Researcher: The target is 2,3-diketo-5-methylthio-1-phosphopentane phosphatase from Basidiomycota, possibly just one domain: MSGVKSQLVVYDFDWSMVDQDTDRYVLEVLSPKLRRKLEDDYGKTEWTDLLAGVMHELHDEGATREQIEQALVTLPYHPAMIRGVKALKAAGSPKTTFLCLSASNHVYIRTILAHNGLSDLFTEVVTNKAEWHGDRLDIRRHVGPDDPPHGCTVGCSPNLCKGSELTSFLARCGETYDRIIVRLSENDVVLCRRDRALEKRIKAAPEGRLKATVKYWEGAWEIEEYFNSLIDS

The starting design is an 81-residue minibinder: MKMREELFKLVDEVSSGKKLTREEVIESFERLLKKYGGKAALILQLEIQSGNLNLEKYYDDFMKVYKKVKDDYPDEFFSED

This is the structural model for those sequences.
């Protein structure tokens, strides 16, 4: 019945896979003072650089790696979202590839995914760089200050253009997907029909019109039901 | 007097699946989050995420209350006490 043999699911992380802003949440849990500083200084420097500095201050306050990791695993997520992606990935038919495009960082995303048994979910995670130096988390921009800007004007951070990164991924993978499902914003846009014009839509539609079905949902159980409906019997 | 005692009373009642209407659970979430802020939110989140299906069915209700209280009372929500 389904003509779809291969599909790509594209996730943003914050307010998409999980139900919080990971950058702000870690500080809400560990240092309300630094959480407030982050907001007070918002807009004065580039966000990722600001966060990197605040994470060094968090370390100076005595926060350990274990405390940061514990905070990350308390981040709100709906268990139905986790069940949905696991079921769709495990089904194998259609073959489902997952891509994560996020303005978070590799350590936050890896830690949360590992906690949920999802370390192998994403074929690629495109996000800001991060690594541990003892108890200190060092975060660096995906696109550095000396790199050419990505040129996108649609609310992307200077560090990462999600549309540009999706286009790059599609070019590198060499596969043509029968269906691409994109979840990159609070208002999910889901492409449920065959649509090979995705690159044009990502870069900008002159009339703002989408060809595919747009599905709005309020809860992750709706996503689980949707993903289950995509699985071949 | 104790935040945890009030929170786990609610958690136990909801987990058992019997004693509260949906409206009563939502009102209890709102009262506890207004009273205790982010600390209550953290504990309730962990219990709702625990895999107990009676709790999980209130996840969306909880997140709506969480957003409302946080947006309406941000200073209290971020309070260290």
């Amino acid at each position: 019945m389904s003509g779809v043999k291969s599909q790509l699911v594209v996730y943003d992380f914050d307010w998409s896979m999980v139900d919080q802003d990971t950058d702000r949440y870690v500080l809400e849990v560990l240092s309300p003072k630094l959480r407030r500083k982050l907001e007070d200084d918002y807009g004065k420097t580039e966000w990722t650089d600001l966060l990197a500095g605040v994470m060094h201050e968090l370390h100076d306050e005595g926060a350990t790696r274990e405390q940061i990791e514990q905070a990350l695993v308390t981040l709100p997520y709906h268990p139905a979202m986790i069940r949905g992606v696991k079921a769709l990935k495990a089904a194998g038919s259609p073959k489902t590839t997952f891509l994560c495009l996020s303005a978070s960082n590799h350590v936050y995303i890896r830690t949360i995914l590992a906690h949920n048994g999802l370390s192998d979910l994403f074929t690629e995670v495109v996000t800001n760089k991060a690594e541990w130096h003892g108890d200190r988390l060092d975060i660096r921009r995906h696109v550095g200050p000396d790199d050419p800007p990505h040129g996108c004007t649609v609310g992307c951070s200077p560090n990462l253009c999600k549309g540009s990164e999706l286009t790059s991924f599609l070019a590198r993978c060499g596969e043509t997907y029968d269906r691409i499902i994109v979840r990159l914003s609070e208002n999910d846009v889901v492409l449920c029909r065959r649509d090979r014009a995705l690159e044009k839509r990502i870069k900008a539609a002159p009339e703002g019109r989408l060809k595919a079905t747009v599905k709005y949902w309020e809860g992750a159980w709706e996503i689980e039901e949707y993903f289950n409906s995509l699985i071949d019997s | 007097m104790k935040m945890r005692e009030e929170l786990f009373k609610l958690v136990d009642e909801v987990s058992s699946g019997k004693k509260l209407t949906r409206e009563e659970v939502i009102e209890s979430f709102e009262r506890l989050l207004k009273k205790y802020g982010g600390k209550a939110a953290l504990i309730l989140q962990l219990e709702i995420q625990s895999g107990n299906l009676n709790l999980e069915k209130y996840y969306d209700d909880f997140m709506k209350v969480y957003k409302k209280v946080k947006d309406d009372y941000p200073d209290e929500f971020f309070s260290e006490d």

Where does it sit?

Modeller: Against the target's loop from Leu75 to His78, flanked by helical Thr74, Pro79 and Arg83. The site also includes Asp19, Glu28, Val29 and Trp221. All structures and binding effects here are computed, not measured.

Researcher: What happens with glutamine 49 to valine, in the binder's third helix?

Modeller: Predicted binding is weaker. Gln49 rests against target Tyr77 and hydrogen-bonds to its backbone. Valine's side chain cannot make that bond, a plausible cause, though the design has no reliable pose.

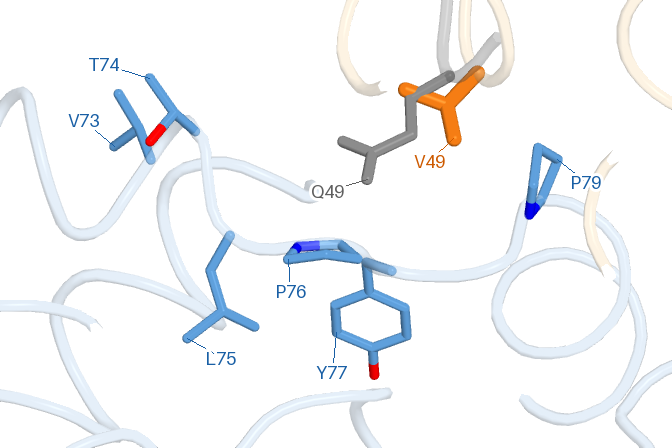
Glutamine 49 to valine near target Tyr77, with the old side chain gray, the new orange and target residues blue. In every panel, a dashed line is a polar contact in that particular model; some don't hold up in repeat predictions, and the text doesn't count them.

Researcher: And glutamate 56 to aspartate with aspartate 60 to glutamate, in the fourth helix?

Modeller: The pair underperforms in silico. Glu56 contacts target His78 and Pro79 and forms a salt bridge with Arg83, while Asp60 only grazes the target. Shorter aspartate might reach Arg83 poorly, but the pose is uncertain and either replacement could be responsible.

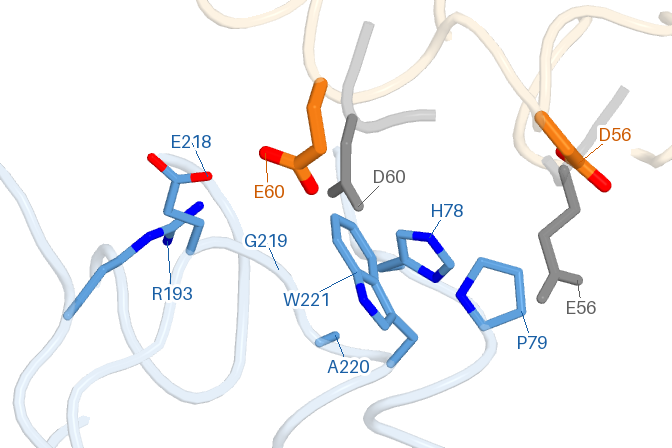
Glutamate 56 to aspartate and aspartate 60 to glutamate, near target His78, Pro79 and Trp221.

Researcher: Glutamine 49 to isoleucine with glutamate 56 to methionine?

Modeller: Predicted affinity decreases sharply. No dependable pose emerges, but these nonpolar side chains can supply neither the hydrogen bond to target Tyr77 nor the salt bridge to Arg83.

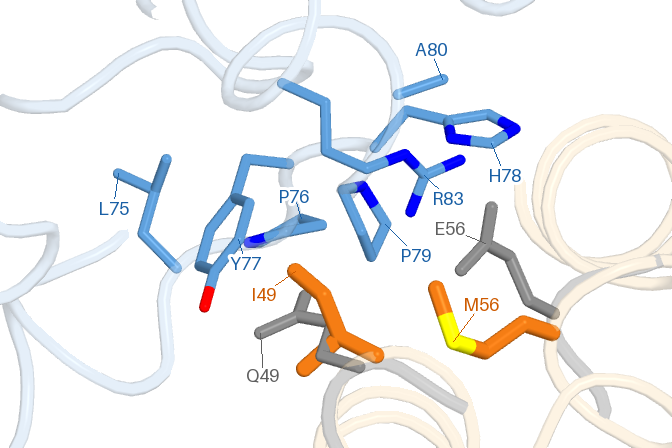
Glutamine 49 to isoleucine and glutamate 56 to methionine, overlaid on the earlier pose near target Tyr77 and Arg83.

Researcher: Glutamine 45 to methionine, in the third helix?

Modeller: This is a far better predicted binder and becomes the incumbent, the design that subsequent replacements build on. Gln45 touched target Pro76 and hydrogen-bonded to Thr74's backbone. Methionine keeps only the proline contact, suggesting that nonpolar packing matters more here. Binder Leu42 and Phe78 also gain target Val29, while binder Lys67 leaves target Trp15.

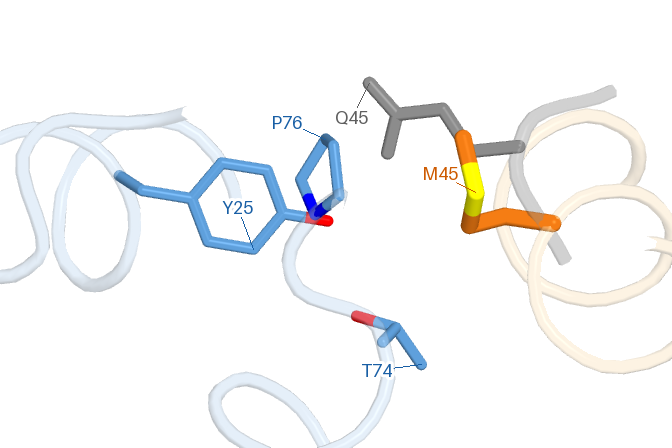
Glutamine 45 to methionine beside target Thr74 and Pro76.

Researcher: Leucine 53 to proline, in the fourth helix?

Modeller: Predicted binding is about the same, so the incumbent stays. Leu53 only brushes target Arg83 and proline makes no lasting contact, so there seems little to lose.

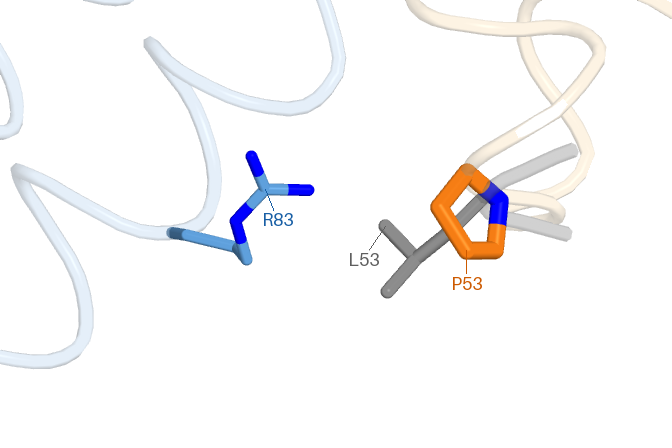
Leucine 53 to proline near target Arg83.

Researcher: What about glycine 38 to leucine in the third helix, with tyrosine 66 to arginine in the fourth?

Modeller: Predicted affinity increases, and both carry forward. Leu38 meets target Val29, where glycine had no stable contact. Tyr66 only skimmed target Tyr25 in the incumbent, whereas positively charged Arg66 pairs with target Glu28. Either could explain the gain. Meanwhile, binder Phe78 trades target Val29 for Pro32, and binder Asp75 loses its salt bridge to target Arg36.

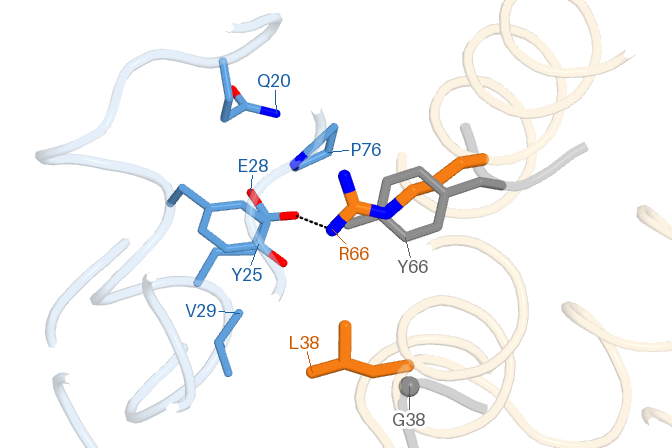
Glycine 38 to leucine and tyrosine 66 to arginine, near target Tyr25, Glu28 and Val29.

Researcher: Then leucine 38 to valine?

Modeller: The predicted effect is neutral, and Leu38 stays. Valine loses the contact with target Val29 at no evident cost, hinting that Arg66 mattered more in the previous pair.

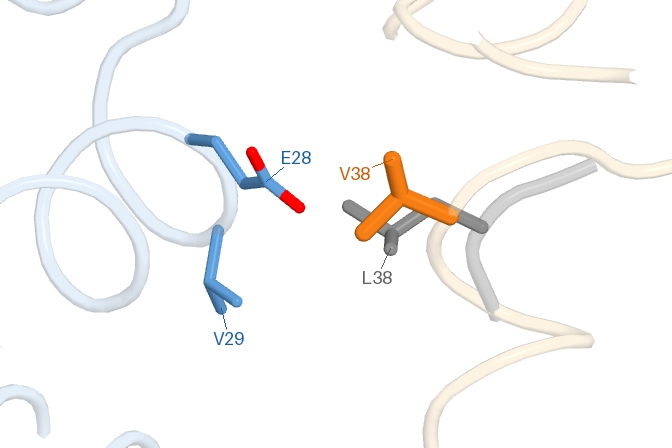
Leucine 38 to valine near target Glu28 and Val29.

Researcher: Methionine 45 to serine?

Modeller: That is a poorer predicted binder. Small, polar serine scarcely reaches target Thr74 and Pro76, probably forfeiting methionine's packing against the proline ring.

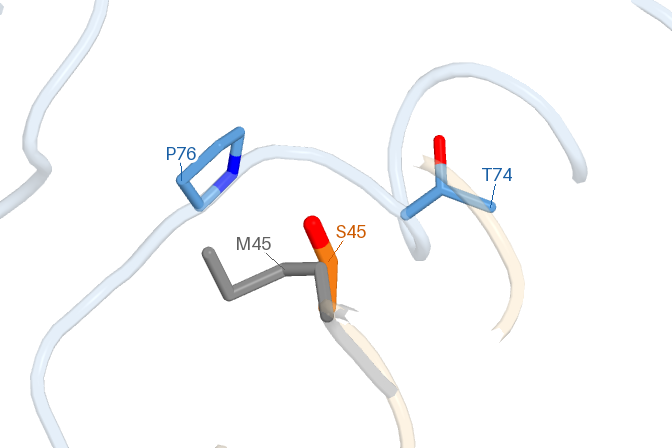
Methionine 45 to serine beside target Thr74 and Pro76.

Researcher: Glutamate 56 to phenylalanine, with phenylalanine 78 to arginine in the fifth helix?

Modeller: Predicted binding is much weaker. Phenylalanine cannot keep the salt bridge to target Arg83, and arginine replaces a ring that lay against target Glu28 and Pro32. The pose is unreliable, and neither replacement can be singled out.

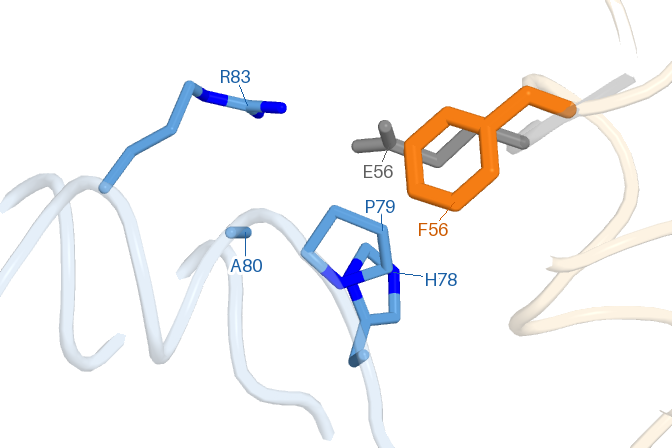
Glutamate 56 to phenylalanine near target His78, Pro79 and Arg83.

Researcher: How does glutamate 56 to tyrosine fare alone?

Modeller: It underperforms badly in silico. Tyrosine touches target Pro79, Arg83 and Trp221 and even hydrogen-bonds to Arg83, but the salt bridge and His78 contact disappear, as does binder Gln49's packing against target Tyr77. Added bulk apparently cannot substitute for charge pairing.

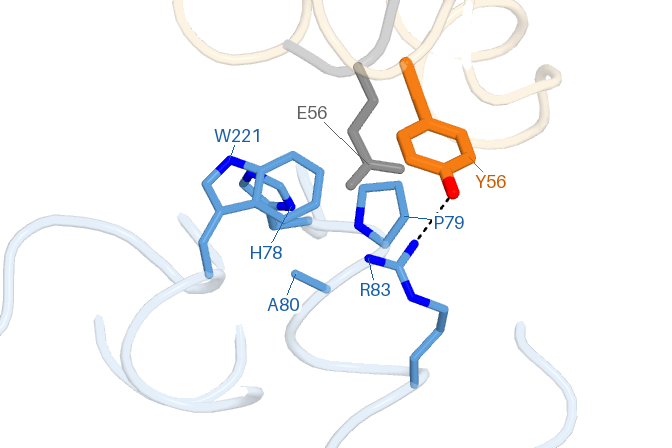
Glutamate 56 to tyrosine among target Pro79, Arg83 and Trp221.

Researcher: Tyrosine 59 to histidine, in the fourth helix?

Modeller: The predicted effect is strongly negative. Both rings lie against target Asp19, Tyr77 and His78, and both hydrogen-bond to Asp19 and Tyr77's backbone. The contacts do not explain this loss.

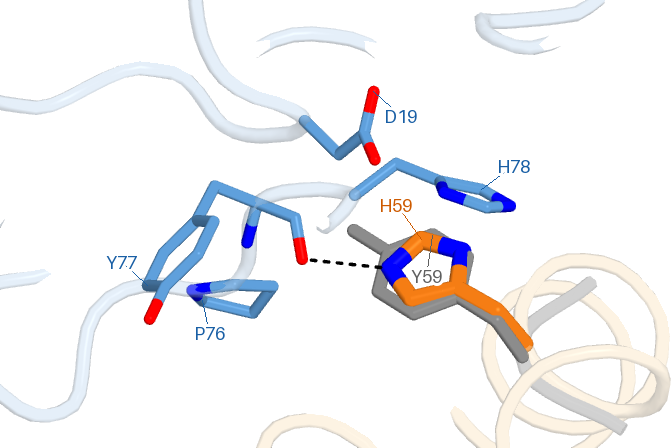
Tyrosine 59 to histidine among target Asp19, Tyr77 and His78.

Researcher: Leucine 42 to tryptophan in the third helix, with tyrosine 59 to proline?

Modeller: This is a far poorer predicted binder, with no trustworthy pose. Tryptophan may crowd target Val29 and Thr74, where leucine fitted. Proline lacks tyrosine's hydrogen-bonding side chain and may distort the helix.

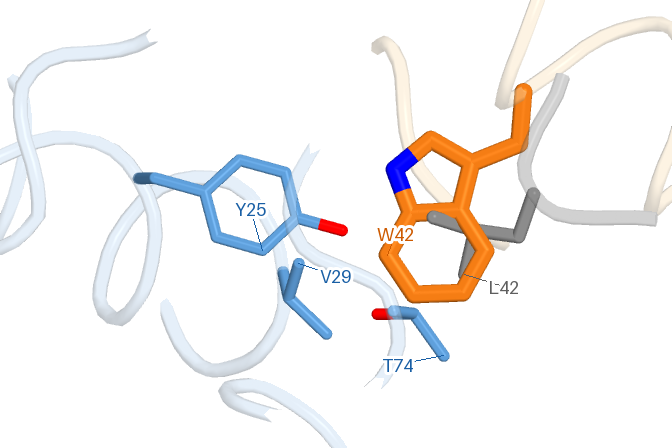
Leucine 42 to tryptophan near target Tyr25, Val29 and Thr74.

Researcher: Glutamate 56 to tyrosine with tyrosine 59 to leucine?

Modeller: Predicted affinity decreases greatly, and the binder cannot be placed with confidence. Tyr56 was already costly alone, and leucine cannot reproduce Tyr59's hydrogen bonds to target Asp19 and Tyr77.

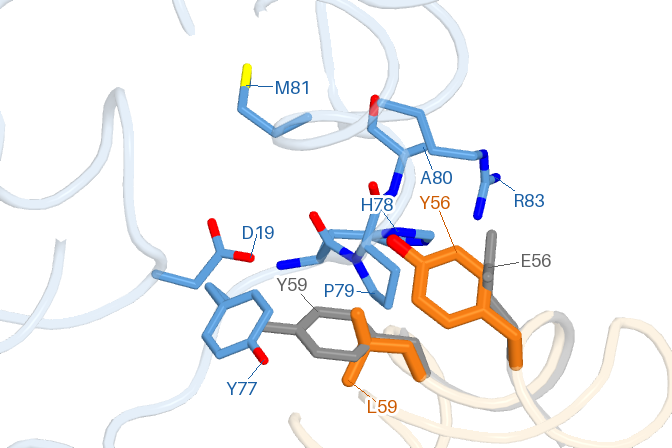
Glutamate 56 to tyrosine and tyrosine 59 to leucine, overlaid on the earlier pose near target Asp19, Tyr77 and Arg83.

Researcher: Aspartate 60 to histidine?

Modeller: Predicted binding is essentially unchanged, so Asp60 stays. Histidine settles against target His78 and Trp221, which aspartate only grazed, but the added contact brings no apparent benefit.

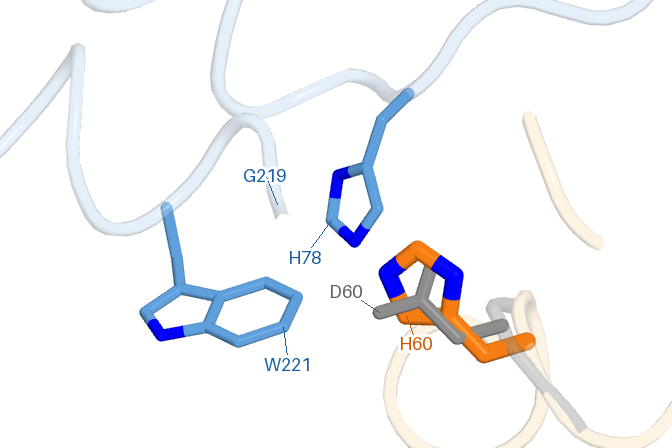
Aspartate 60 to histidine near target His78, Gly219 and Trp221.

Researcher: Leucine 42 to isoleucine?

Modeller: It outperforms the incumbent in silico and takes its place. Both side chains contact target Val29 and Thr74, so isoleucine's earlier branch may simply fit better. Elsewhere, binder Glu56 gains target Trp221, and binder Lys70 loses its packing against target Glu28.

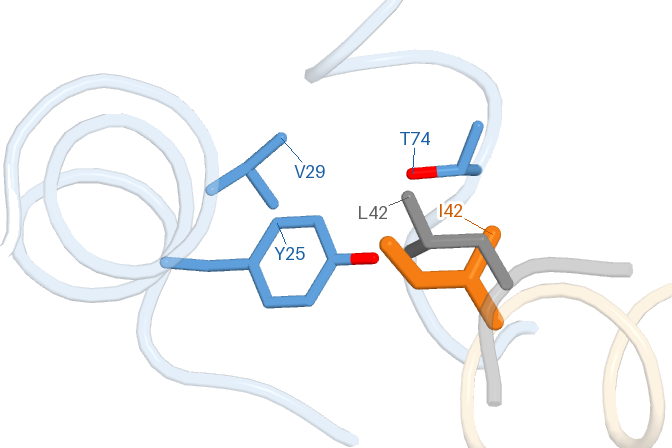
Leucine 42 to isoleucine beside target Val29 and Thr74.

Researcher: And isoleucine 42 to valine?

Modeller: Predicted affinity holds about level, and Ile42 stays. Valine keeps target Thr74 but loses Val29, while binder Arg66 gains a hydrogen bond to target Gln20. That bond, or the branching valine shares with isoleucine, may cushion the loss.

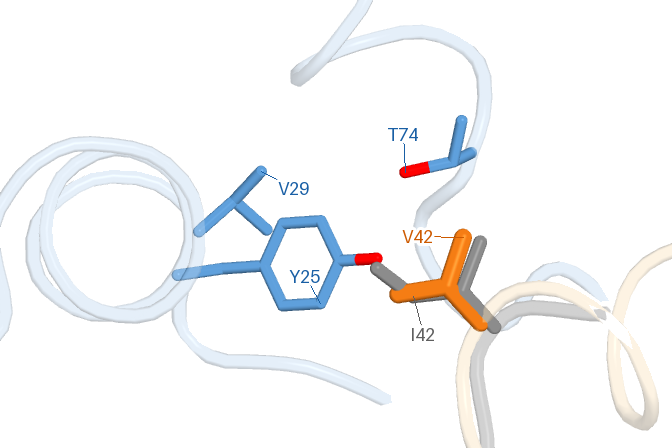
Isoleucine 42 to valine beside target Val29 and Thr74.

Researcher: Methionine 45 to aspartate?

Modeller: The predicted effect is negative. Aspartate still touches target Pro76, but a charge probably suits that nonpolar ring poorly. Binder Ile42 and Leu46 lose target Val29 and Thr74 respectively. Binder Gln49 shifts its hydrogen bond from target Tyr77's backbone to Leu75's, and binder Ile48 picks up target Pro79.

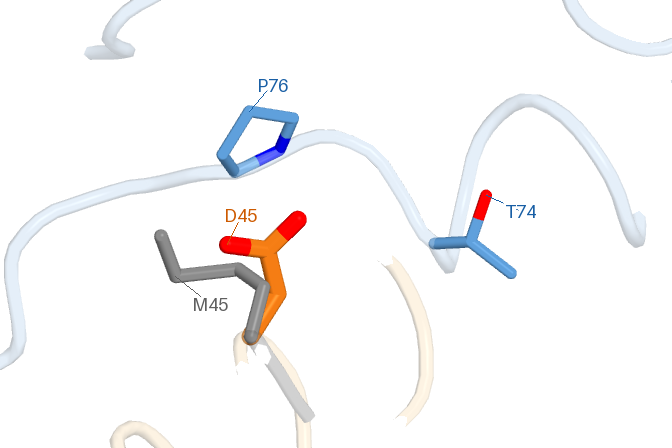
Methionine 45 to aspartate beside target Thr74 and Pro76.

Researcher: Isoleucine 42 to serine with glutamate 56 to glutamine?

Modeller: Predicted binding is weaker. Serine keeps target Thr74 but loses Val29. Glutamine loses target His78 and Trp221 and offers Arg83 a hydrogen bond instead of a salt bridge. Binder Gln49 again switches its bond to target Leu75, and leaves Pro79. Either replacement may contribute.

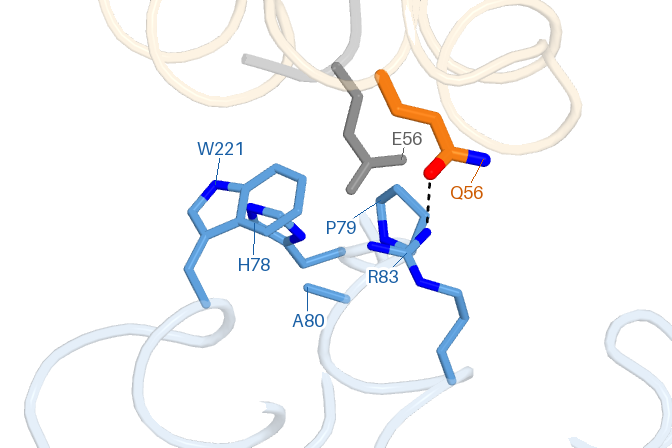
Glutamate 56 to glutamine near target Pro79, Arg83 and Trp221.

Researcher: Which design is best overall?

Modeller: The one carrying Leu38, Ile42, Met45 and Arg66, a far better predicted binder than the start, with a confidently modelled interface: MKMREELFKLVDEVSSGKKLTREEVIESFERLLKKYGLKAAIILMLEIQSGNLNLEKYYDDFMKVRKKVKDDYPDEFFSED

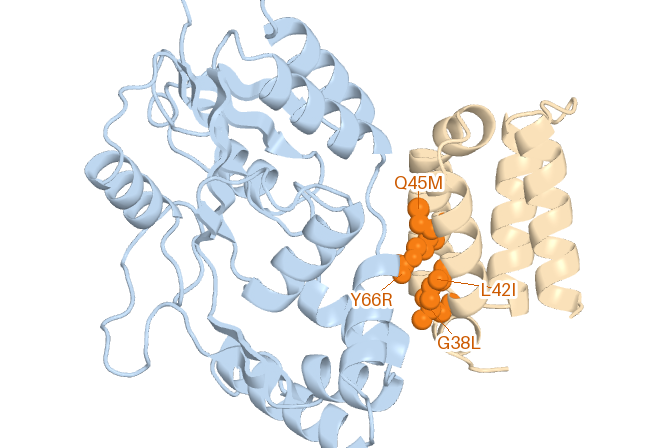
The final complex, with the target pale blue, the binder pale orange and side chains that differ from the start as orange spheres.

Researcher: What does this target want from a binder?

Modeller: The predictions favor nonpolar packing from the third helix: methionine at 45 against target Pro76, and isoleucine or valine at 42 against target Thr74. They also favor specific polar partners: Gln49 for target Tyr77's backbone, Glu56 for target Arg83, Tyr59 for target Asp19 and the loop backbone, and probably Arg66 for target Glu28.

Binder positions 38, 53 and 60 appear more tolerant. The predictions disfavor serine or aspartate at 45, nonpolar replacements at 49, aromatic rings at 56, and giving up Tyr59, even for a histidine that makes the same contacts.